Student: The target is a YqcC-like domain-containing protein from Vibrio: MVPYLPISSRFFFMSKYYQLNQSLNELEQCLKMLQLWQDRPPSVQDLSSQQPFAVDTLLPEQWLQWIFIPQMRQRMLTATVPSGFAMTPYFIEAWQDNPGYQPVIATLIKIEEHCRGA

The starting binder is a nanobody: EVQLVESGGGLVQAGGSLRLSCAASGFTFRPLAMDWYRQAPGKQRVVVASIIGGIIITYSNSVKGRFTISRDNAKNTVYLQMNSLKPEDTAVYYCAAQSTVGPGEIETYWGQGTQVTVSS

Co-folded model of the target and the binder:
Amino acid sequence: MVPYLPISSRFFFMSKYYQLNQSLNELEQCLKMLQLWQDRPPSVQDLSSQQPFAVDTLLPEQWLQWIFIPQMRQRMLTATVPSGFAMTPYFIEAWQDNPGYQPVIATLIKIEEHCRGA
Amino acid sequence: EVQLVESGGGLVQAGGSLRLSCAASGFTFRPLAMDWYRQAPGKQRVVVASIIGGIIITYSNSVKGRFTISRDNAKNTVYLQMNSLKPEDTAVYYCAAQSTVGPGEIETYWGQGTQVTVSS
């Protein structure tokens, strides 16, 4: 490994986003374990919805897999991770008949806490 | 051809206001995210405001409460309303867009920038 890496960028990723990255990996694993992670992607048109949570084109788990996780991972690389957002009320309502999905909601709460007040 | 064109910059007195616009064209589908960055003289380009999907709006601490990002999907335009401007807000302001070009694939596009100068 070359030791001359831009220290501020690498150090920022290693120290600031470690817990966020862990929680995003946990989110992916929760979705896979619950058989909510899909192999077939939605169309680019469906992925381009401008509605909150893409409620018009995507299921809640699709929004997490194909929109939220990729956006958060890319923004960690550029240090532009958003802060002060709240998404868990949508999933609580959307999954009120699916108590088995509570582990996903718990992970989303962790993600929100890691992004609080940035 | 994808294009982002910023406008609305200029010279303004401290305490004044400006509204920046970023007109987007050439996208097959509307961009998922739009951001405003700024680059002050001798400094790195930094994000000041972002609007992601239909639900996430965030600001850097230095502009929170003074700047408002908004989006008009019918016009494919994002705005930055800048109030209570300070000399330290002097910078070139850049619009950026993140477009979904495939499943899990995101491409970032940049505008040319617009100068904002805040005099004391």

Where do they meet?

Tutor: On several target helices and loops. Numbering each chain sequentially, binder Phe29 rests on target Val44, Gln45 and Ser48, and binder Asp35 forms a salt bridge with target Arg75. CDR2 covers hydrophobic patches around target Phe53 and Pro82, while CDR3 reaches Trp66 and Gln71. Every structure and outcome here is a computed prediction, not a laboratory measurement.

Student: Is phenylalanine 29 to threonine, with aspartate 35 to glutamate, harmful or helpful to the binder?

Tutor: Very harmful, the prediction suggests, with no reliable pose. Threonine offers target Val44 less surface, and the longer glutamate may misalign the salt bridge, but their effects can't be separated.

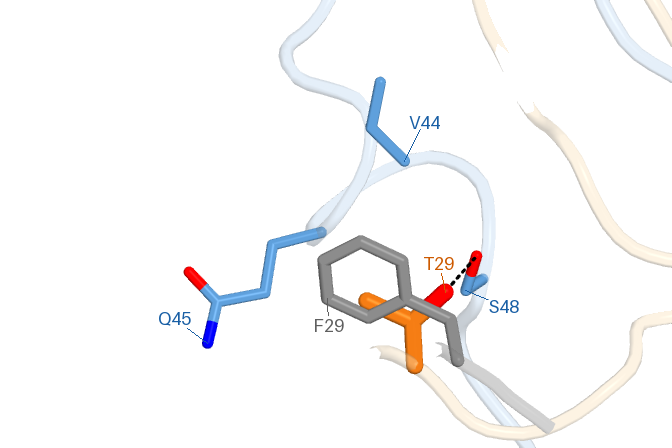
Phenylalanine 29 to threonine near target Val44, Gln45 and Ser48, with the old side chain gray, the new orange and the target blue. Each close-up shows one of several predicted models, with close polar atoms joined by dashes; some don't hold up in repeat predictions, and the text doesn't count them.

Student: Phenylalanine 29 to valine, with valine 101 to isoleucine, would impair recognition. True?

Tutor: True, predicted recognition suffers. Val29 keeps the same three target neighbors, and position 101 has no lasting contact either way, so the missing ring is the likelier cause.

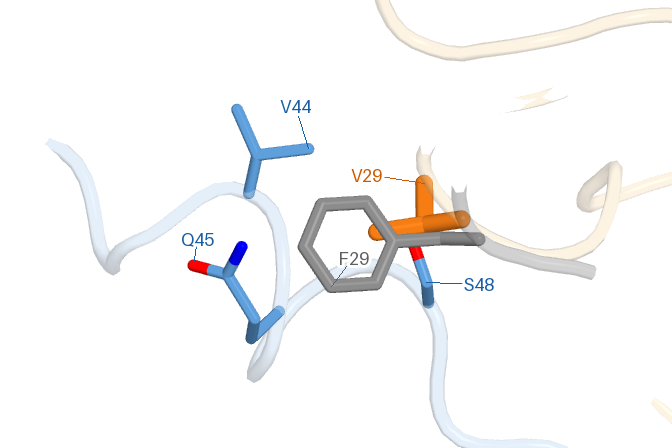
Phenylalanine 29 to valine near target Val44, Gln45 and Ser48.

Student: How do proline 31 to isoleucine, threonine 100 to glycine and glutamate 107 to tyrosine look for binding?

Tutor: Very poor; predicted binding deteriorates sharply, and placement becomes uncertain. In the baseline, Pro31's backbone hydrogen-bonds to target Gln50, Thr100 grazes target Val44 and Leu47, and Glu107 has no steady partner. Losing proline and adding glycine may loosen both loops.

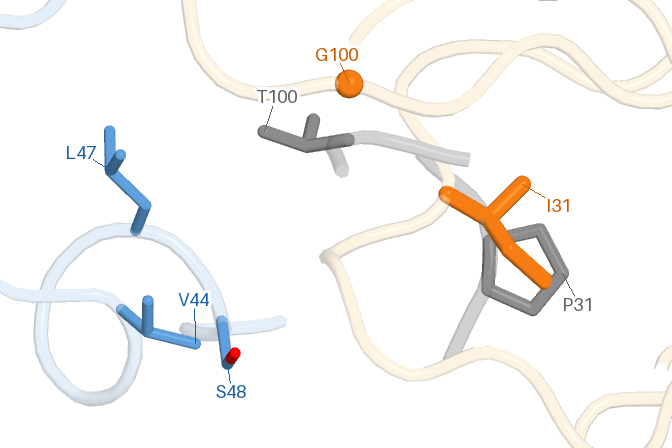
Threonine 100 to glycine and proline 31 to isoleucine near target Val44 and Leu47.

Student: Is proline 31 to valine, with glycine 54 to tyrosine, harmful or helpful?

Tutor: Very harmful, as modelled. No convincing pose emerges. Gly54 only brushes target Gln50 and Pro52, where tyrosine may not fit, though losing proline could also matter.

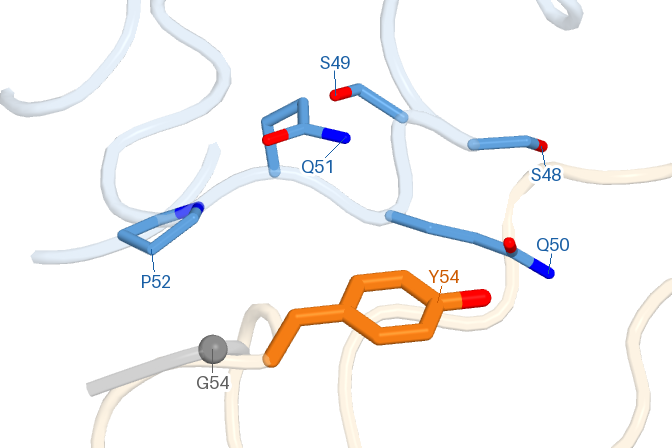
Glycine 54 to tyrosine near target Gln50 and Pro52.

Student: Phenylalanine 29 to tyrosine, leucine 32 to phenylalanine and isoleucine 52 to arginine would impair recognition. True?

Tutor: True, severely, in a prediction that yields no dependable pose. Leu32 lies against target Ile67 and Gln71, and Ile52 against target Gln71, Arg75 and Pro82. Extra bulk, or positive charge beside Arg75, could be responsible.

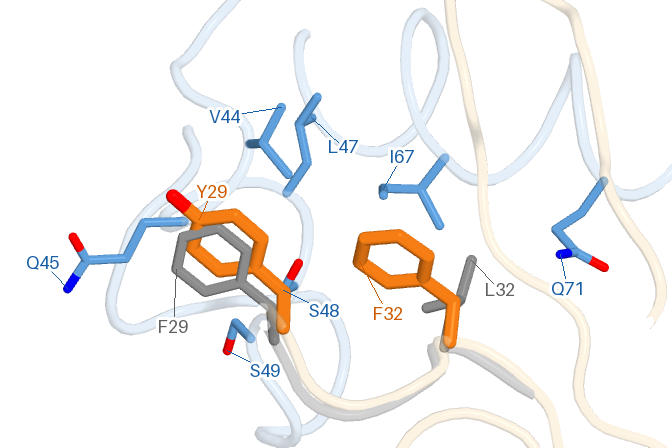
Leucine 32 to phenylalanine and phenylalanine 29 to tyrosine, overlaid on the baseline pose near target Val44, Ile67 and Gln71.

Student: How do arginine 30 to asparagine, isoleucine 55 to valine and glycine 102 to threonine look?

Tutor: Promising: predicted binding improves, and this becomes the baseline. Asn30 still meets target Gln50, while Val55 keeps target Pro52 and Phe53 but loses Trp63. Thr102 grazes target Val44, and neighboring Pro103 gains packing against Val44 and Leu47. CDR3 may sit better, but no single mutation can take the credit.

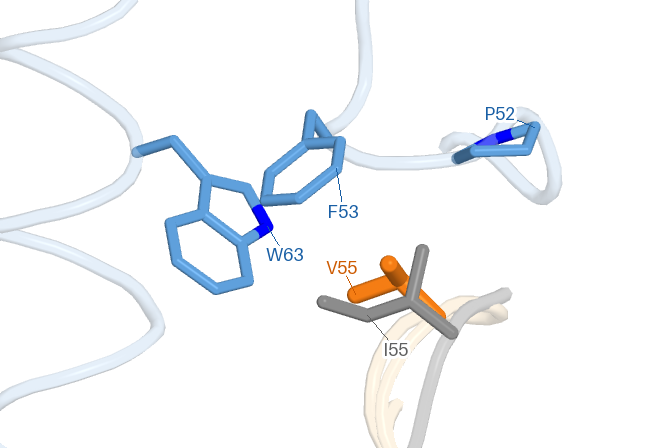
Isoleucine 55 to valine near target Pro52, Phe53 and Trp63.

Student: Is alanine 33 to valine, with threonine 108 to glutamine, harmful or helpful?

Tutor: Very harmful, by prediction. Val33 presses on target Gln71, which alanine only skims, and position 108 stays unengaged. Contacts with target Ser83, Val44 and Pro70 drop away elsewhere, suggesting that the bulk nudges the binder outward.

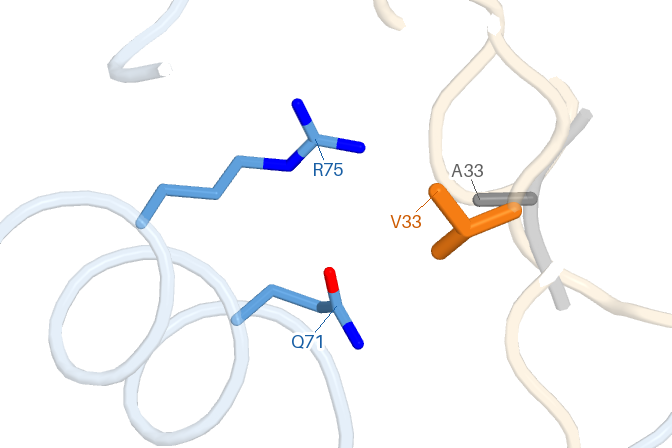
Alanine 33 to valine near target Gln71 and Arg75.

Student: Glycine 54 to alanine, with valine 101 to threonine, would impair recognition. True?

Tutor: Not true; recognition is predicted to improve, and both join the baseline. Ala54 brushes target Gln50 and Gln51 as well as Pro52, while position 101 still grazes target Val44. Binder Asn73 gains a hydrogen bond to Gln50, though Leu32 loses target Ile67. Alanine may steady CDR2.

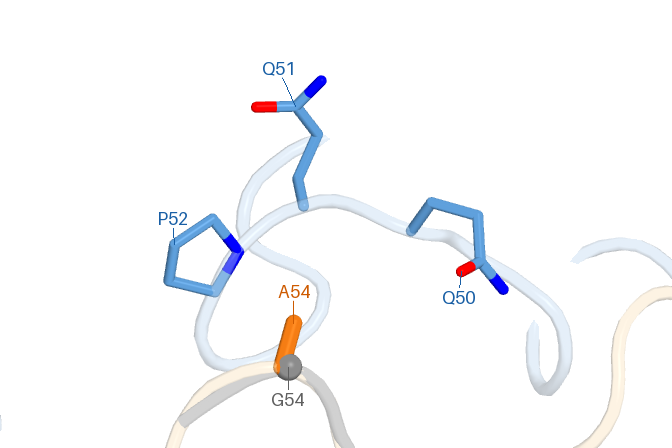
Glycine 54 to alanine near target Gln50, Gln51 and Pro52.

Student: How does threonine 58 to glutamate look?

Tutor: Poor; computed binding deteriorates. Glu58 preserves threonine's contacts with target Pro82 and Ser83 and adds a hydrogen bond to the Gly84 backbone, so the contacts don't explain the loss.

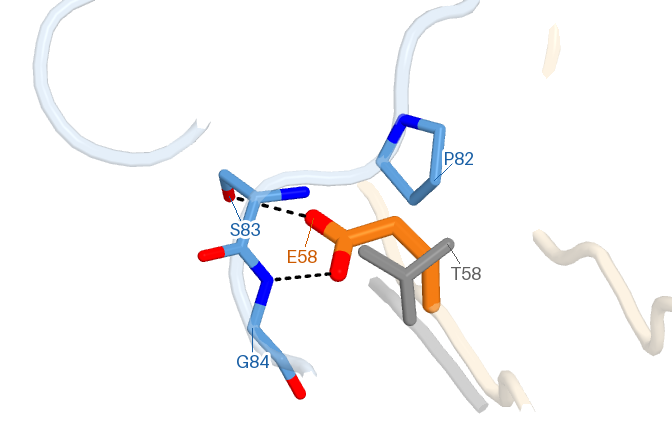
Threonine 58 to glutamate near target Pro82, Ser83 and Gly84.

Student: Is asparagine 30 to glutamine, with threonine 58 to glutamine, harmful or helpful?

Tutor: Harmful, the prediction suggests. Gln30 stays against target Gln50, but Gln58 loses both hydrogen bonds to target Ser83. Threonine's short hydroxyl side chain may suit that loop better.

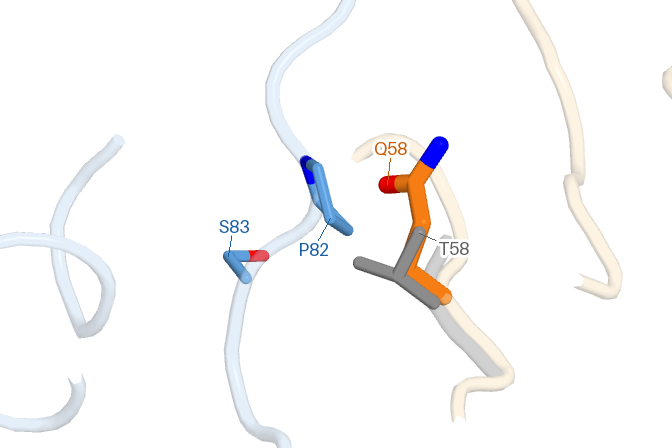
Threonine 58 to glutamine near target Pro82 and Ser83.

Student: Proline 31 to histidine, serine 50 to glutamine and glycine 53 to phenylalanine would impair recognition. True?

Tutor: True, predicted recognition falls steeply. The new phenylalanine reaches target Trp63 and Phe68, His31 meets target Ser49 and Ile67, and binder position 50 swaps its hydrogen bond from target Arg75 to Thr80. But the pose shifts, pulling Phe29 off target Gln45 and Ser48, which may outweigh the gains.

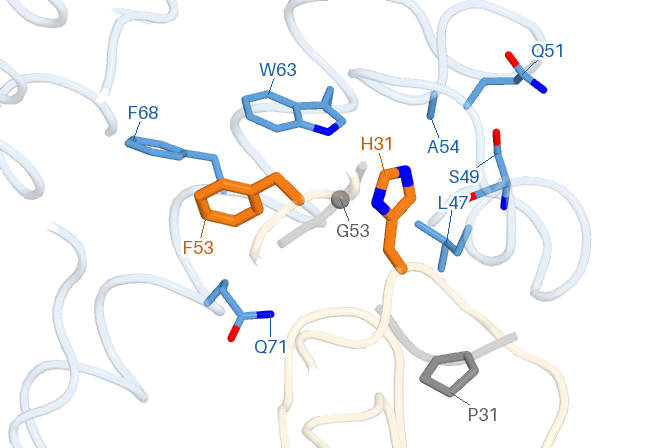
Glycine 53 to phenylalanine and proline 31 to histidine near target Ser49, Trp63 and Phe68.

Student: How does valine 55 to aspartate look?

Tutor: Poor; expected binding weakens. In this baseline Val55 touches target Pro52, Phe53 and Trp63. Aspartate keeps all three and hydrogen-bonds to the Phe53 backbone, but burying a charge among those rings probably costs more than the bond returns.

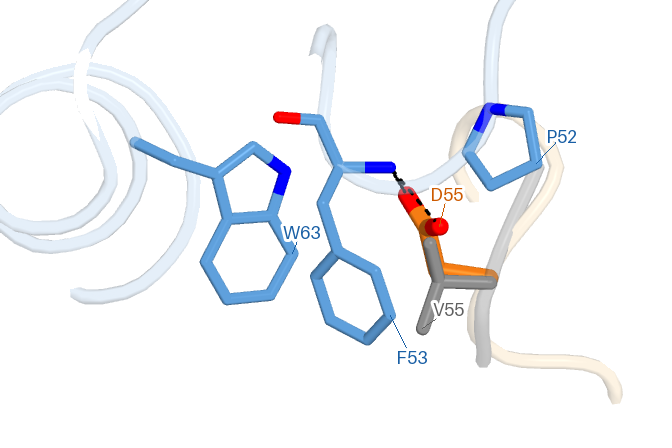
Valine 55 to aspartate near target Pro52, Phe53 and Trp63.

Student: Is aspartate 35 to glutamine, with proline 103 to serine, harmful or helpful?

Tutor: Very harmful, as computed, leaving no trustworthy pose. This step removes both the charge paired with target Arg75 and the ring nestled against target Pro41, Val44, Leu47 and Trp66. Either loss might suffice.

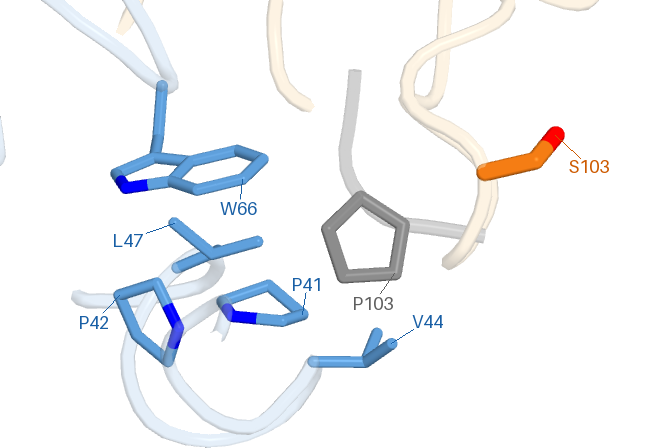
Proline 103 to serine, overlaid on the baseline pose near target Pro41, Leu47 and Trp66.

Student: Phenylalanine 29 to arginine would impair recognition. True?

Tutor: True, modelled recognition declines. Arg29 retains target Val44 and Ser48 but loses Gln45. A flat ring probably covers this helix better than a flexible, charged chain.

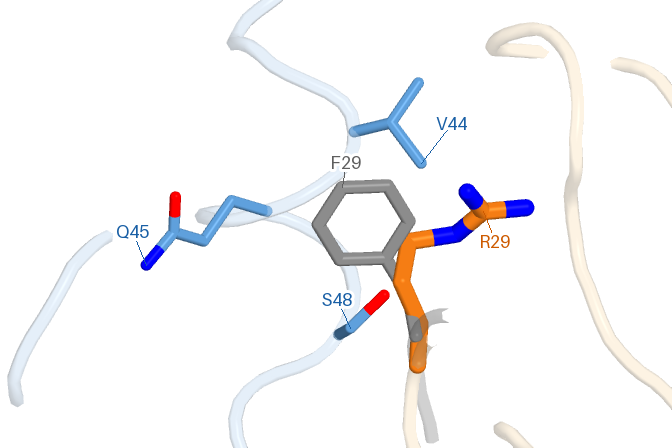
Phenylalanine 29 to arginine near target Val44, Gln45 and Ser48.

Student: How does leucine 32 to isoleucine look?

Tutor: Promising: predicted binding improves, and the mutation enters the baseline. Leu32 by now only skims target Leu47, Ile67 and Gln71, whereas Ile32 settles against Gln71. Their sizes match, so branching nearer the backbone seems to fit better.

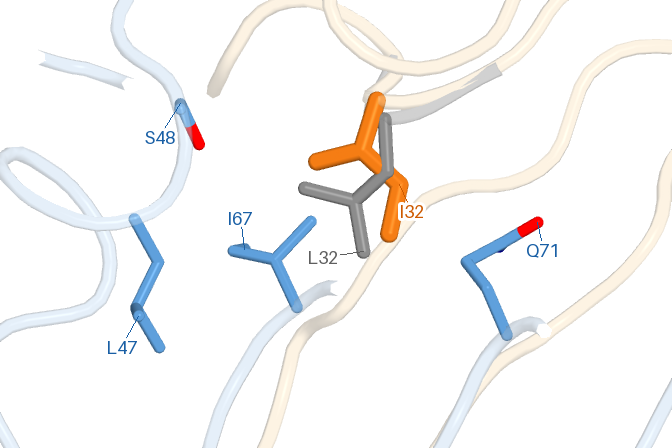
Leucine 32 to isoleucine near target Leu47, Ile67 and Gln71.

Student: Is glycine 53 to methionine harmful or helpful?

Tutor: Harmful, by prediction. Glycine lightly touches the target's Pro52 loop, while methionine reaches target Trp63, Ile67, Phe68 and Gln71. However, binder Ile56 loses Phe68 and Thr58 loses a hydrogen bond to target Ser83, so filling this space may displace neighbors.

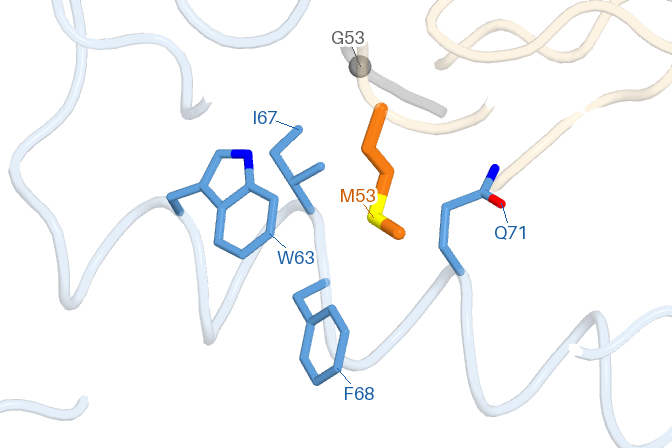
Glycine 53 to methionine near target Trp63, Ile67 and Phe68.

Student: Alanine 33 to isoleucine, with isoleucine 52 to valine, would impair recognition. True?

Tutor: True, the predicted loss is large, with no clear pose. Both positions face target Gln71 and Arg75. Ile33 may crowd them, while Val52 offers less packing surface.

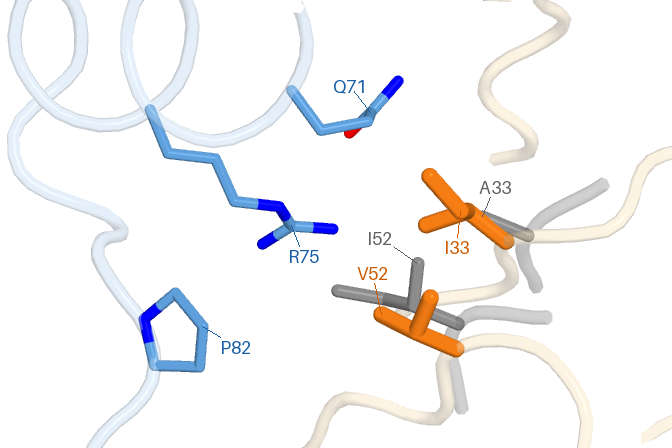
Isoleucine 52 to valine and alanine 33 to isoleucine near target Gln71, Arg75 and Pro82.

Student: How does alanine 33 to tyrosine look?

Tutor: Very poor; predicted binding deteriorates sharply, and no reliable pose remains. Alanine's light touch on target Gln71 and Arg75 apparently leaves little room, consistent with both earlier steps that enlarge it.

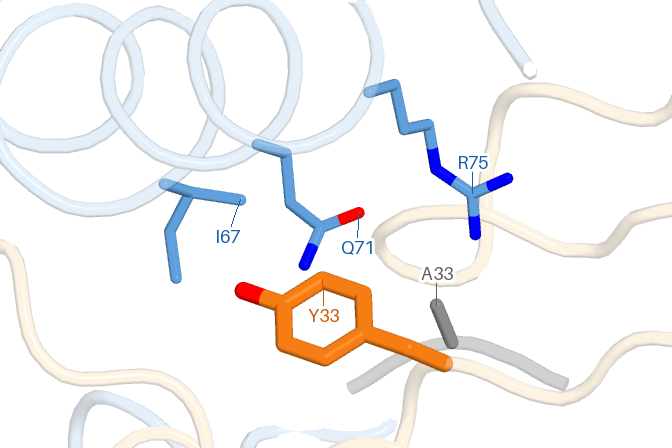
Alanine 33 to tyrosine near target Ile67, Gln71 and Arg75.

Student: Are aspartate 35 to glutamine, isoleucine 52 to glutamine and glutamine 98 to methionine harmful or helpful?

Tutor: Very harmful, as modelled. The binder docks differently, with Gln35 and Met98 meeting target Ser48, and Gln52 bonding to the target's Trp66 backbone. Removing three partners of target Gln71 and Arg75 plausibly undoes the original grip.

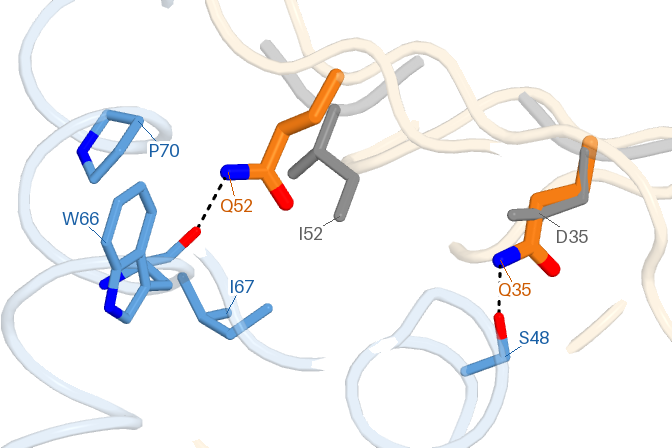
Isoleucine 52 to glutamine and aspartate 35 to glutamine near target Ser48 and Trp66, with the baseline overlaid on the new pose.

Student: Which design comes out best?

Tutor: The one carrying Asn30, Ile32, Ala54, Val55, Thr101 and Thr102. It is predicted to be far better than the start, with a confidently modelled interface: EVQLVESGGGLVQAGGSLRLSCAASGFTFNPIAMDWYRQAPGKQRVVVASIIGAVIITYSNSVKGRFTISRDNAKNTVYLQMNSLKPEDTAVYYCAAQSTTTPGEIETYWGQGTQVTVSS

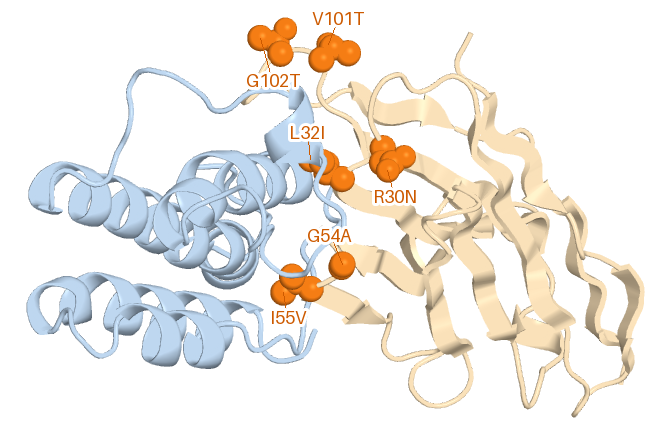
The final complex, with the target pale blue, the binder pale orange and the mutated side chains as orange spheres.

Student: What does this target want from a binder?

Tutor: The predictions favor acidic Asp35 opposite target Arg75, with branched hydrophobic Ile32 and Ile52 and hydrogen-bonding Gln98 around target Gln71. They favor aromatic Phe29 on the target's Val44 helix, nonpolar Val55 by target Phe53, compact Pro103 by target Trp66, and Thr58's hydroxyl at target Ser83. Support for positions 35, 52, 98 and 103 comes only from contacts and combined mutations.

They disfavor bulk at binder positions 33 and 53, a negative charge at 55, longer polar chains at 58 and, less certainly, replacing Pro31. Extra contacts alone don't improve predicted binding here, and the gains come from modest changes that preserve the pose.